# Side-chain changes in a minibinder against a tRNA-specific adenosine deaminase

The target is a tRNA-specific adenosine deaminase, or possibly one domain of it, from candidate division CPR1 bacterium ADurb.Bin160. Its site combines an N-terminal stretch (F4, N7, L10), a strand bearing Y114, and a nonpolar patch running from F120 to I123, with lysines nearby.

Target sequence: MINFKQNHILKLAIQEAEKSNYKQKLGAVIFDKKIIISSGHNTHSSKRKKLHPQFQKWNGSIHAEVDAIIRARKELKGCSLLVVRLNNKSEIRLAKPCKECMKYILYVGIKKIYYSSNKFPFIEKINMKNIW

The 86-residue starting binder lays its first helix across this site, supported by its second and fourth helices.

Starting binder: MLSLRELFAEIVLNLDDDDDDDDMDKVFEALEPLYSKYEEKMASAKDDEDEREIMLFFLDKIEKKMKEHGLDVDSVEDMKEFIRSL

Predicted complex (target, then binder):
């Protein structure tokens, strides 16, 4: 990891991804403007019982986005989410949230998603569109 | 290996604002050809010293373009300083 004065949100997301024991290492950070709310990485399904009941039926590992939401322990209306994935060389790769994670992200009120991408400039944005 | 991927990712995250989306699109449209040329030159780099000089050359061009758009260049200057220290 390059140790120059990086944006602290990107640095934290990469650090979270590095904690993953999976081959695909994903890290997520929830933030409001520049204030960090929570972070997470793809991890064991044992955290599934902490989800809202409609999401507790998901099988497999807990995704980084969902782990960050669980750790926040509050409503996230208007917050932003960054997701990154690292390959085996710790290089940023495509991390677009899956369809099911998108539903949960919308449910908790997150308005912007940033995810790492293989295309320049290597971060893509999804505005969840303010309903108001 | 040292890469500009994280630099551009950082620029996106630091500079993105709903009010400035069109201006940010113009900046990245101007920077993308520089990045494409950078990748081309890096693929032909002969050794670590050559790679460092290529990076510094393109960081200067990136910084100049960002200044033309009135953008904060602290991240670029920090990366140039780091590369010079290697």
């Amino acid at each position: 990891m390059i140790n120059f004065k990086q944006n602290h949100i990107l640095k934290l997301a990469i650090q979270e991804a590095e904690k993953s024991n999976y081959k695909q290492k994903l890290g997520a950070v929830i933030f409001d403007k520049k204030i960090i709310i929570s972070s997470g990485h793809n991890t064991h399904s044992s955290k599934r019982k902490k989800l809202h009941p409609q999401f507790q039926k998901w099988n497999g590992s807990i995704h980084a986005e969902v782990d960050a939401i669980i750790r926040a322990r509050k409503e996230l209306k208007g917050c932003s989410l960054l997701v990154v994935r690292l390959n085996n060389k710790s290089e940023i790769r495509l991390a677009k949230p899956c369809k099911e994670c998108m539903k949960y992200i919308l449910y908790v009120g997150i308005k912007k998603i940033y995810y790492s991408s293989n295309k320049f400039p290597f971060i893509e944005k999804i505005n969840m569109k303010n309903i108001w | 290996m040292l890469s500009l991927r994280e630099l551009f990712a950082e620029i996106v995250l630091n500079l993105d604002d709903d009010d400035d989306d069109d201006d940010m699109d113009k900046v990245f449209e101007a920077l993308e050809p520089l990045y494409s040329k950078y990748e081309e030159k890096m693929a032909s780099a002969k050794d670590d010293e050559d790679e460092r000089e290529i990076m510094l050359f393109f960081l200067d061009k990136i910084e100049k373009k960002m200044k033309e758009h009135g953008l904060d260049v602290d991240s670029v200057e920090d990366m140039k300083e780091f590369i010079r220290s290697l």

All structures and effects described here come from computation, and none from experiment. Each mutant is compared with the parent sequence, the best design up to that point. Target residues are labelled as such, and all others belong to the binder.

## 1. L13->M/D18->Y/Y35->Q

The mutant L13->M/D18->Y/Y35->Q ranks far worse than the parent sequence. Originally, L13 in the first helix rests against target L10 and Y114, loop residue D18 grazes target K111, and Y35 in the second helix meets target F120 and F122. No reliable complex is predicted for the mutant. Losing the aromatic ring at 35 may matter, but the changes cannot be separated.

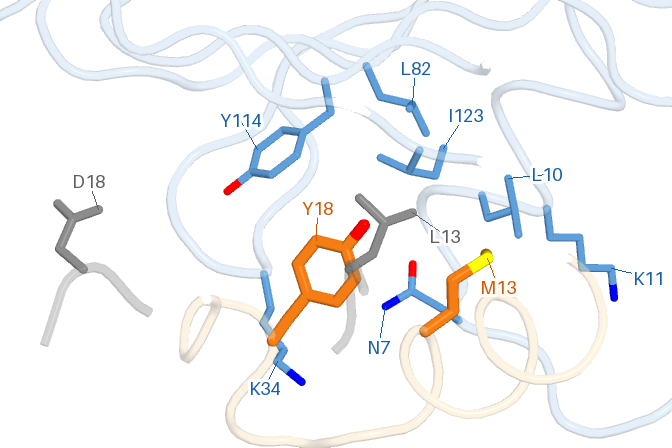
L13->M and D18->Y overlaid on the earlier pose near target L10, K34 and Y114, with old side chains gray, new ones orange and target residues blue. These views use one predicted model apiece and draw its polar contacts as dashes; only those that persist from model to model count as bonds in the text.

## 2. L2->S/L13->K/D18->E

L2->S/L13->K/D18->E underperforms severely in silico. Again the binder cannot be placed with confidence. Since L2 and D18 have little contact to lose, suspicion falls on K13, which would bring a charge between target L10 and Y114.

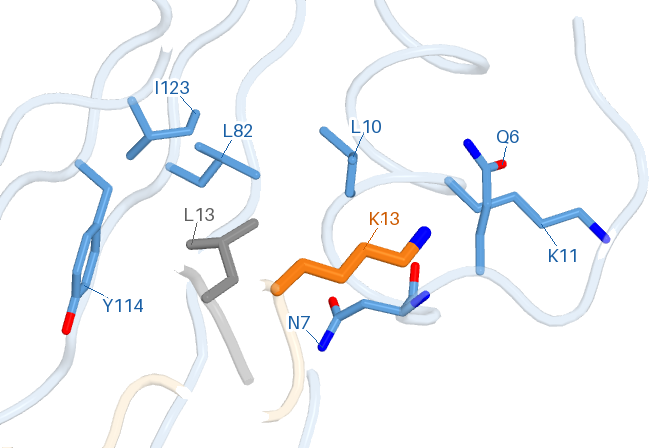
L13->K overlaid on the earlier pose near target L10, L82 and Y114.

## 3. E10->N/Y35->F/D78->S

With E10->N/Y35->F/D78->S, the ranking is essentially unchanged, and the parent sequence stays. E10 lies against target N7, whereas N10 hydrogen-bonds to its backbone and touches target F4 and Q6. F35 still meets target F120, suggesting that the tyrosine hydroxyl is dispensable. In the fourth helix, S78 gives up the aspartate's contact with target F4, so gains and losses may cancel.

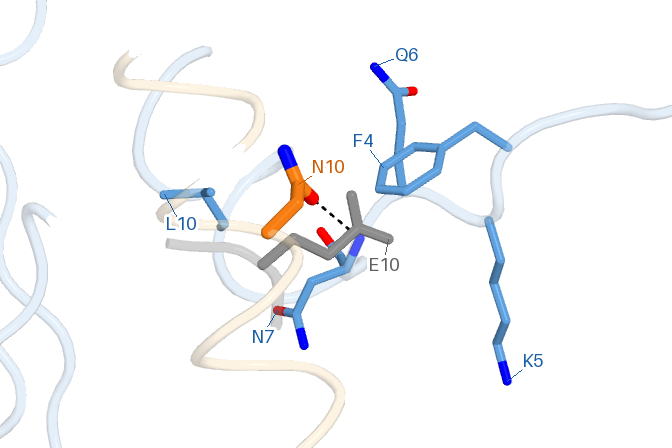
E10->N beside target F4, Q6 and N7.

## 4. F8->M/E10->L/L13->M

F8->M/E10->L/L13->M ranks level with the parent sequence and is not kept. M8 retains target F120 and P121 but loses target F122. The new L10 meets target F4, N7 and L10, and M13 reaches target F31 and L82. However, the binder repositions, and D16 loses its hydrogen bond to target Y114 and its salt bridge to target K125, perhaps offsetting the added packing.

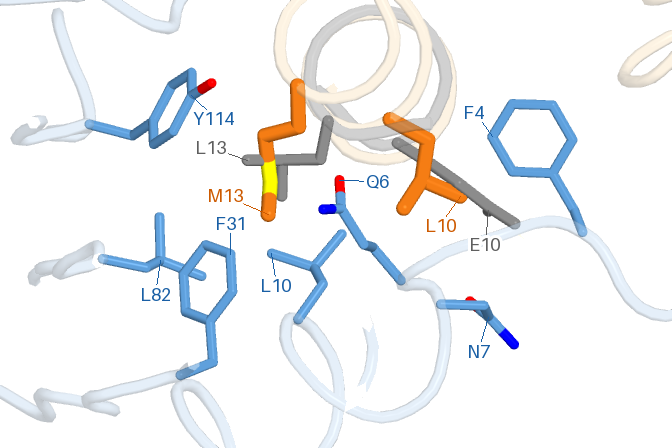
L13->M and E10->L among target F4, L10, F31, L82 and Y114.

## 5. L13->I/F28->N/D78->Y

A large drop in rank follows L13->I/F28->N/D78->Y. The model gives no dependable arrangement, so new contacts are unknown. Plausibly, a small polar asparagine cannot replace F28 against target F120 and P121. The β-branched I13, or a bulky Y78 near target F4, could also contribute.

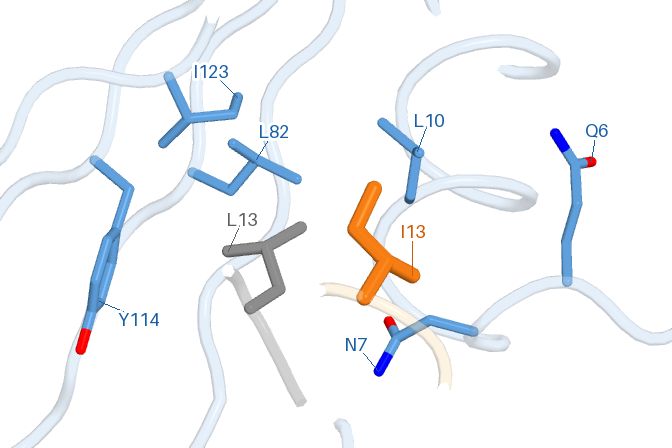
L13->I overlaid on the earlier pose near target L10, Y114 and I123.

## 6. L2->V/L13->M/M79->W

L2->V/L13->M/M79->W outperforms the parent sequence in silico and replaces it. M13 keeps target Y114 and trades target L10 for target N7 and L82. V2 has no lasting contact, and W79 only brushes target F4, which M79 lay against. Nearby, D74 gains a salt bridge to target K5 and D78 a hydrogen bond to its backbone. Methionine's reach may help, but its presence in mutants 1 and 4 shows that it does not guarantee a gain.

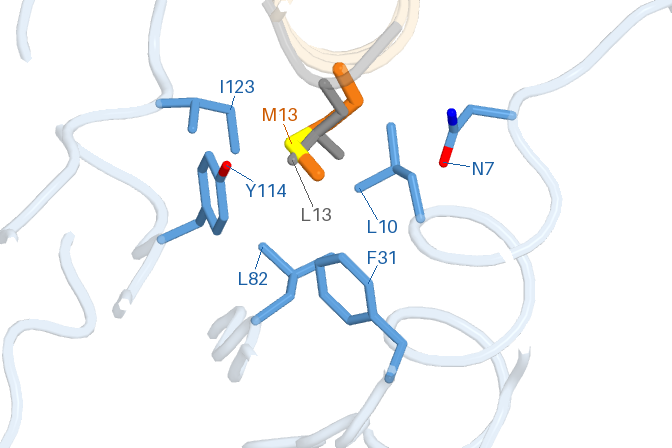
L13->M among target N7, L82 and Y114.

## 7. F8->M/E10->L/D74->Q

F8->M/E10->L/D74->Q makes no appreciable difference in silico and is set aside. M8 covers target F120 to F122 just as phenylalanine does. Leucine at 10 exchanges hydrogen bonds to the backbone of target Q6 and N7 for packing against target N7 and L10. Q74 loses the salt bridge to target K5, which therefore appears replaceable.

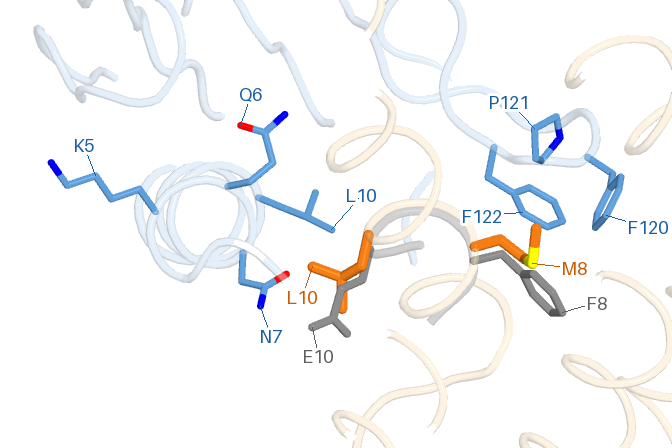
F8->M and E10->L with target N7, L10 and F120 to F122.

## 8. F8->Y/D21->S/W79->F

The combination F8->Y/D21->S/W79->F ranks much worse. Y8 retains target F120 to F122, and F79 is as marginal at target F4 as tryptophan. S21, in the second helix, loses the aspartate's salt bridge to target K125. The binder also moves, and E6 leaves target I14 and I92. The missing charge or a hydroxyl on a nonpolar patch could be responsible, though the contacts do not settle which.

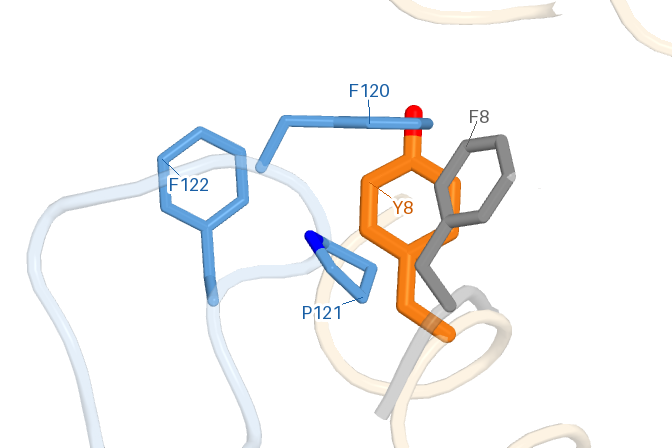
F8->Y at target F120, P121 and F122, with the old binder overlaid on the new pose.

## 9. A9->M/F82->L/L86->Q

A9->M/F82->L/L86->Q ranks better and becomes the parent sequence. A9, in the first helix, touches only target I123, while M9 extends to target L10, I92, S116 and F122 as well. L82 loses the phenylalanine's contact with target F4, Q86 stays clear of the target, and R5 gains a hydrogen bond to target N118. Filling a mostly nonpolar hollow at 9 is the likeliest explanation, although that change is not tested alone.

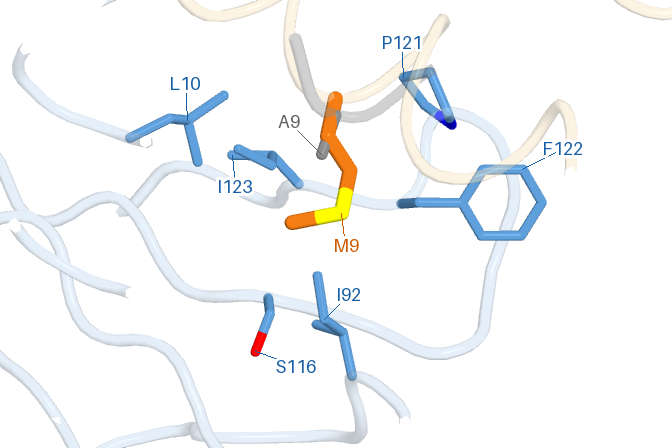
A9->M among target L10, I92, S116, F122 and I123.

## 10. M9->T/D17->R

In silico, M9->T/D17->R underperforms by a wide margin. The short T9 keeps only target I123. In the loop after the first helix, D17 hydrogen-bonds to target Y114 and, through its backbone, to target K112, whereas R17 hardly reaches that lysine. Both an emptied hollow and a positive charge near lysines are plausible costs.

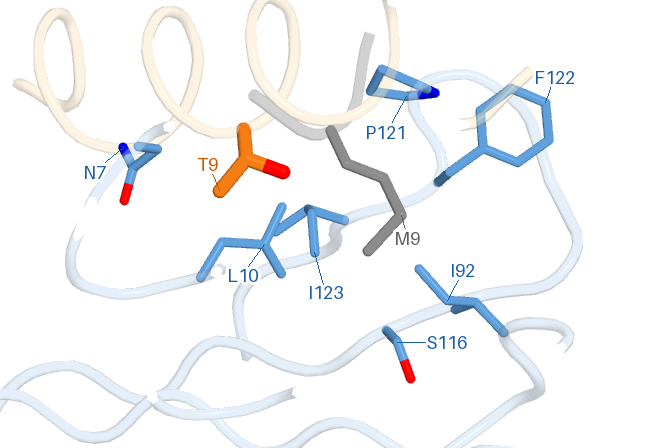
M9->T near target L10, I92, F122 and I123.

## 11. F8->M/D17->E

The mutant F8->M/D17->E outperforms the parent sequence in silico, and both changes are carried forward. M8 adds target F122 to the contacts F8 makes with target F120 and P121. E17 gives up target Y114 but keeps the backbone bond to target K112, leans on target F31, and hydrogen-bonds to target S80 and the backbone of target K33 and K34. The longer acid probably reaches donors that aspartate cannot, despite approaching the like-charged target D32, though M8 may share the credit.

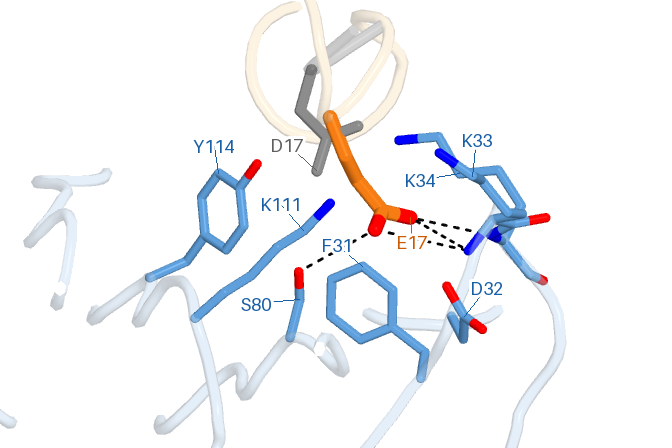
D17->E beside target F31, D32, K33, K34 and S80.

## 12. R5->P/N14->M/F28->L

R5->P/N14->M/F28->L ranks worse than the parent sequence. P5 still touches target F122 but lacks arginine's hydrogen bonds to target N118 and the backbone of target S117. At the other end of the first helix, M14 loses asparagine's bonds to target Q6 and N7. L28 keeps target P121 but not F120. Each change removes something, so the cost may be shared.

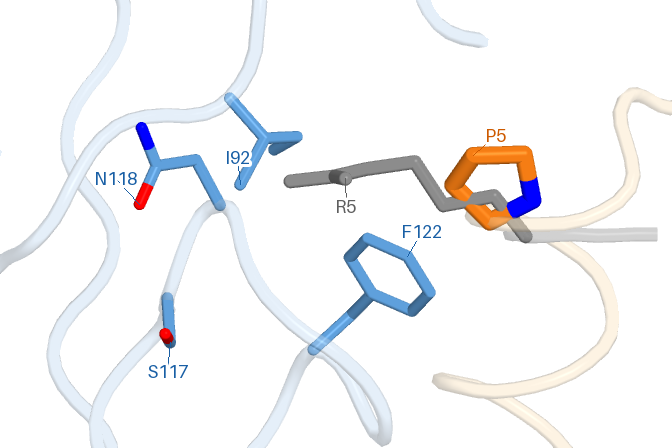
R5->P near target S117, N118 and F122.

## 13. M9->Q/V12->I

The ranking worsens with M9->Q/V12->I. Q9 stays against target F122 and I123 and hydrogen-bonds to the backbone of the former, but loses target F4, L10 and I92. I12 touches target P121 and I123 just as valine does. This suggests that a polar bond at 9 does not repay the lost nonpolar packing.

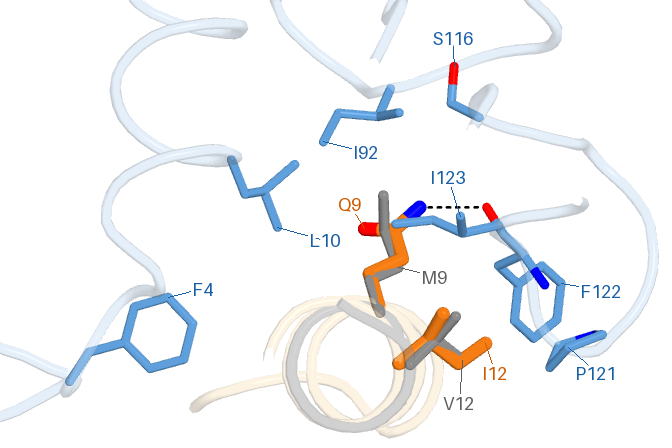
M9->Q and V12->I near target L10, I92 and P121 to I123.

## 14. R5->P/E10->L/N14->M

R5->P/E10->L/N14->M underperforms in silico. P5 again forfeits the bonds to target S117 and N118. E10 now hydrogen-bonds to the backbone of target K5, Q6 and N7, while leucine merely rests against the latter two, and M14 touches target Q6 without bonding. The binder settles differently, probably because both ends of its first helix lose polar anchors.

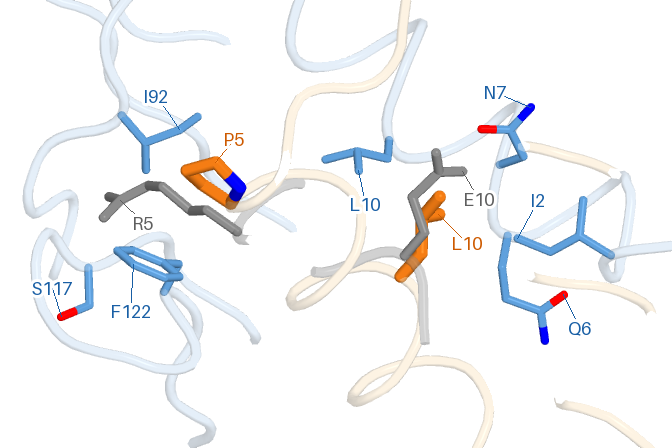
E10->L and R5->P with target Q6, N7, S117 and F122.

## 15. E10->L/N14->M/F28->L

Relative to the parent sequence, E10->L/N14->M/F28->L ranks worse. The side chains at 10 and 14 keep some packing but lose their hydrogen bonds to target K5 to N7, and L28 loses target F120. The binder is displaced, and even the unchanged R5 releases target S117 and N118. N14->M is common to mutants 12, 14 and 15, and leucine at 10 is tolerated in mutants 4 and 7, which implicates position 14 without isolating it.

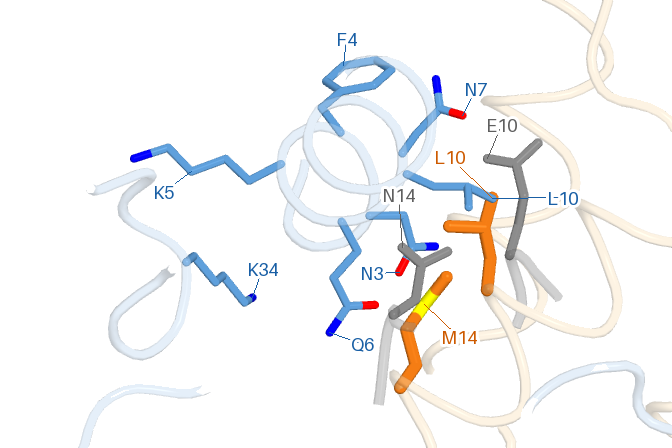
E10->L and N14->M beside target Q6, N7 and L10.

## 16. R5->N/M9->K/E32->G

R5->N/M9->K/E32->G falls far below the parent sequence in rank. N5 touches target F122 but appears too short to bond to target S117 and N118. K9 keeps target I92, F122 and I123, loses target F4 and L10, and brings a charge into nonpolar surroundings. G32 nearly abandons the glutamate's contact with target F120 and may loosen the second helix.

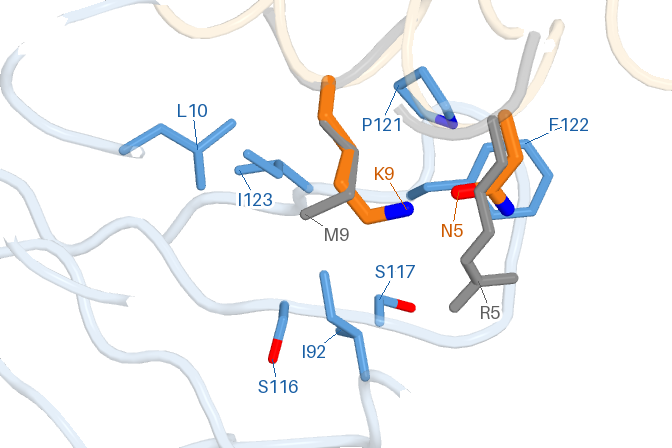
M9->K and R5->N near target I92, S117, F122 and I123.

## 17. R5->Q/V12->T/E17->L

The mutant R5->Q/V12->T/E17->L underperforms in silico. Q5 retains only target F122, and the more polar T12 keeps target P121 but loses target I123. L17 still leans on target F31 but makes none of the glutamate's hydrogen bonds. Nonpolar contact alone thus seems insufficient at 17, although the other losses may contribute.

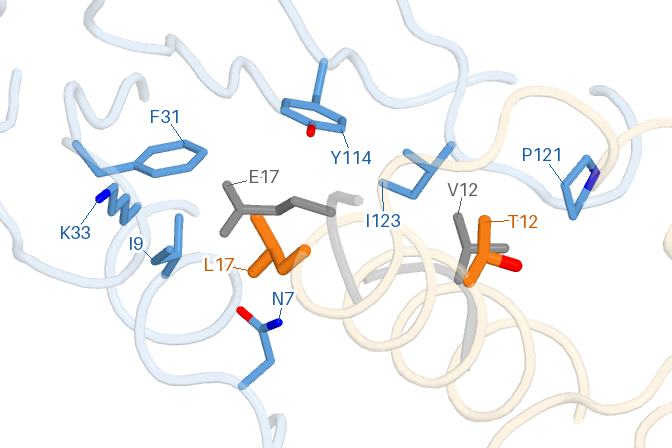
E17->L and V12->T near target F31, K33, P121 and I123, with the old binder overlaid on the new pose.

## The resulting design and the target's preferences

The best design is mutant 11, which carries L2->V/F8->M/A9->M/L13->M/D17->E/M79->W/F82->L/L86->Q. It ranks far better than the starting binder and has a confidently predicted interface, though whether it binds is unknown.

Final binder: MVSLRELMMEIVMNLDEDDDDDDMDKVFEALEPLYSKYEEKMASAKDDEDEREIMLFFLDKIEKKMKEHGLDVDSVEDWKELIRSQ

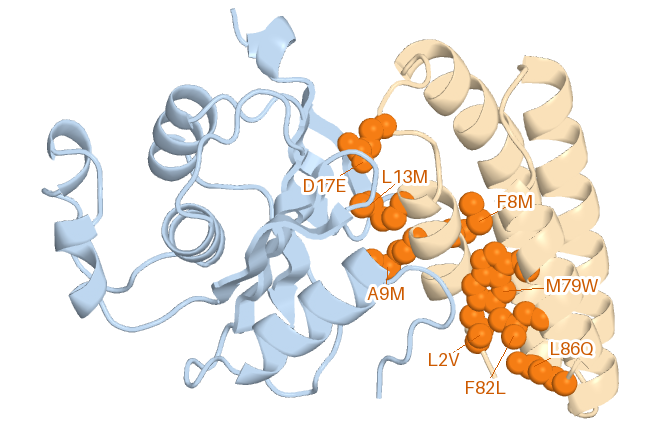
The final complex, with the target pale blue, the binder pale orange and side chains that differ from the start as orange spheres.

The predictions favor a first helix with a flexible nonpolar face. Methionine at 9 fills the space between target L10, I92, F122 and I123, and methionine at 13 reaches target F31, L82 and Y114. Methionine at 8, valine at 12 and aromatic rings at 28 and 35 cover the target patch from F120 to I123.

Around this core, the predictions favor polar anchors: arginine at 5 for target S117 and N118, asparagine at 14 for target Q6 and N7, and glutamate at 17 for target S80 and the backbone of target K33 and K34. Glutamate at 10 bonds to the target's N-terminal backbone but appears more replaceable. Aspartates at 18 and 21 pair with target K33, K111, K112 and K125.

Because every mutant combines changes, the cautions are inferences. The predictions disfavor polar or charged residues at 9, lysine at 13, smaller side chains at 5 or 28, methionine at 14, arginine or leucine at 17, and removal of the acid at 21.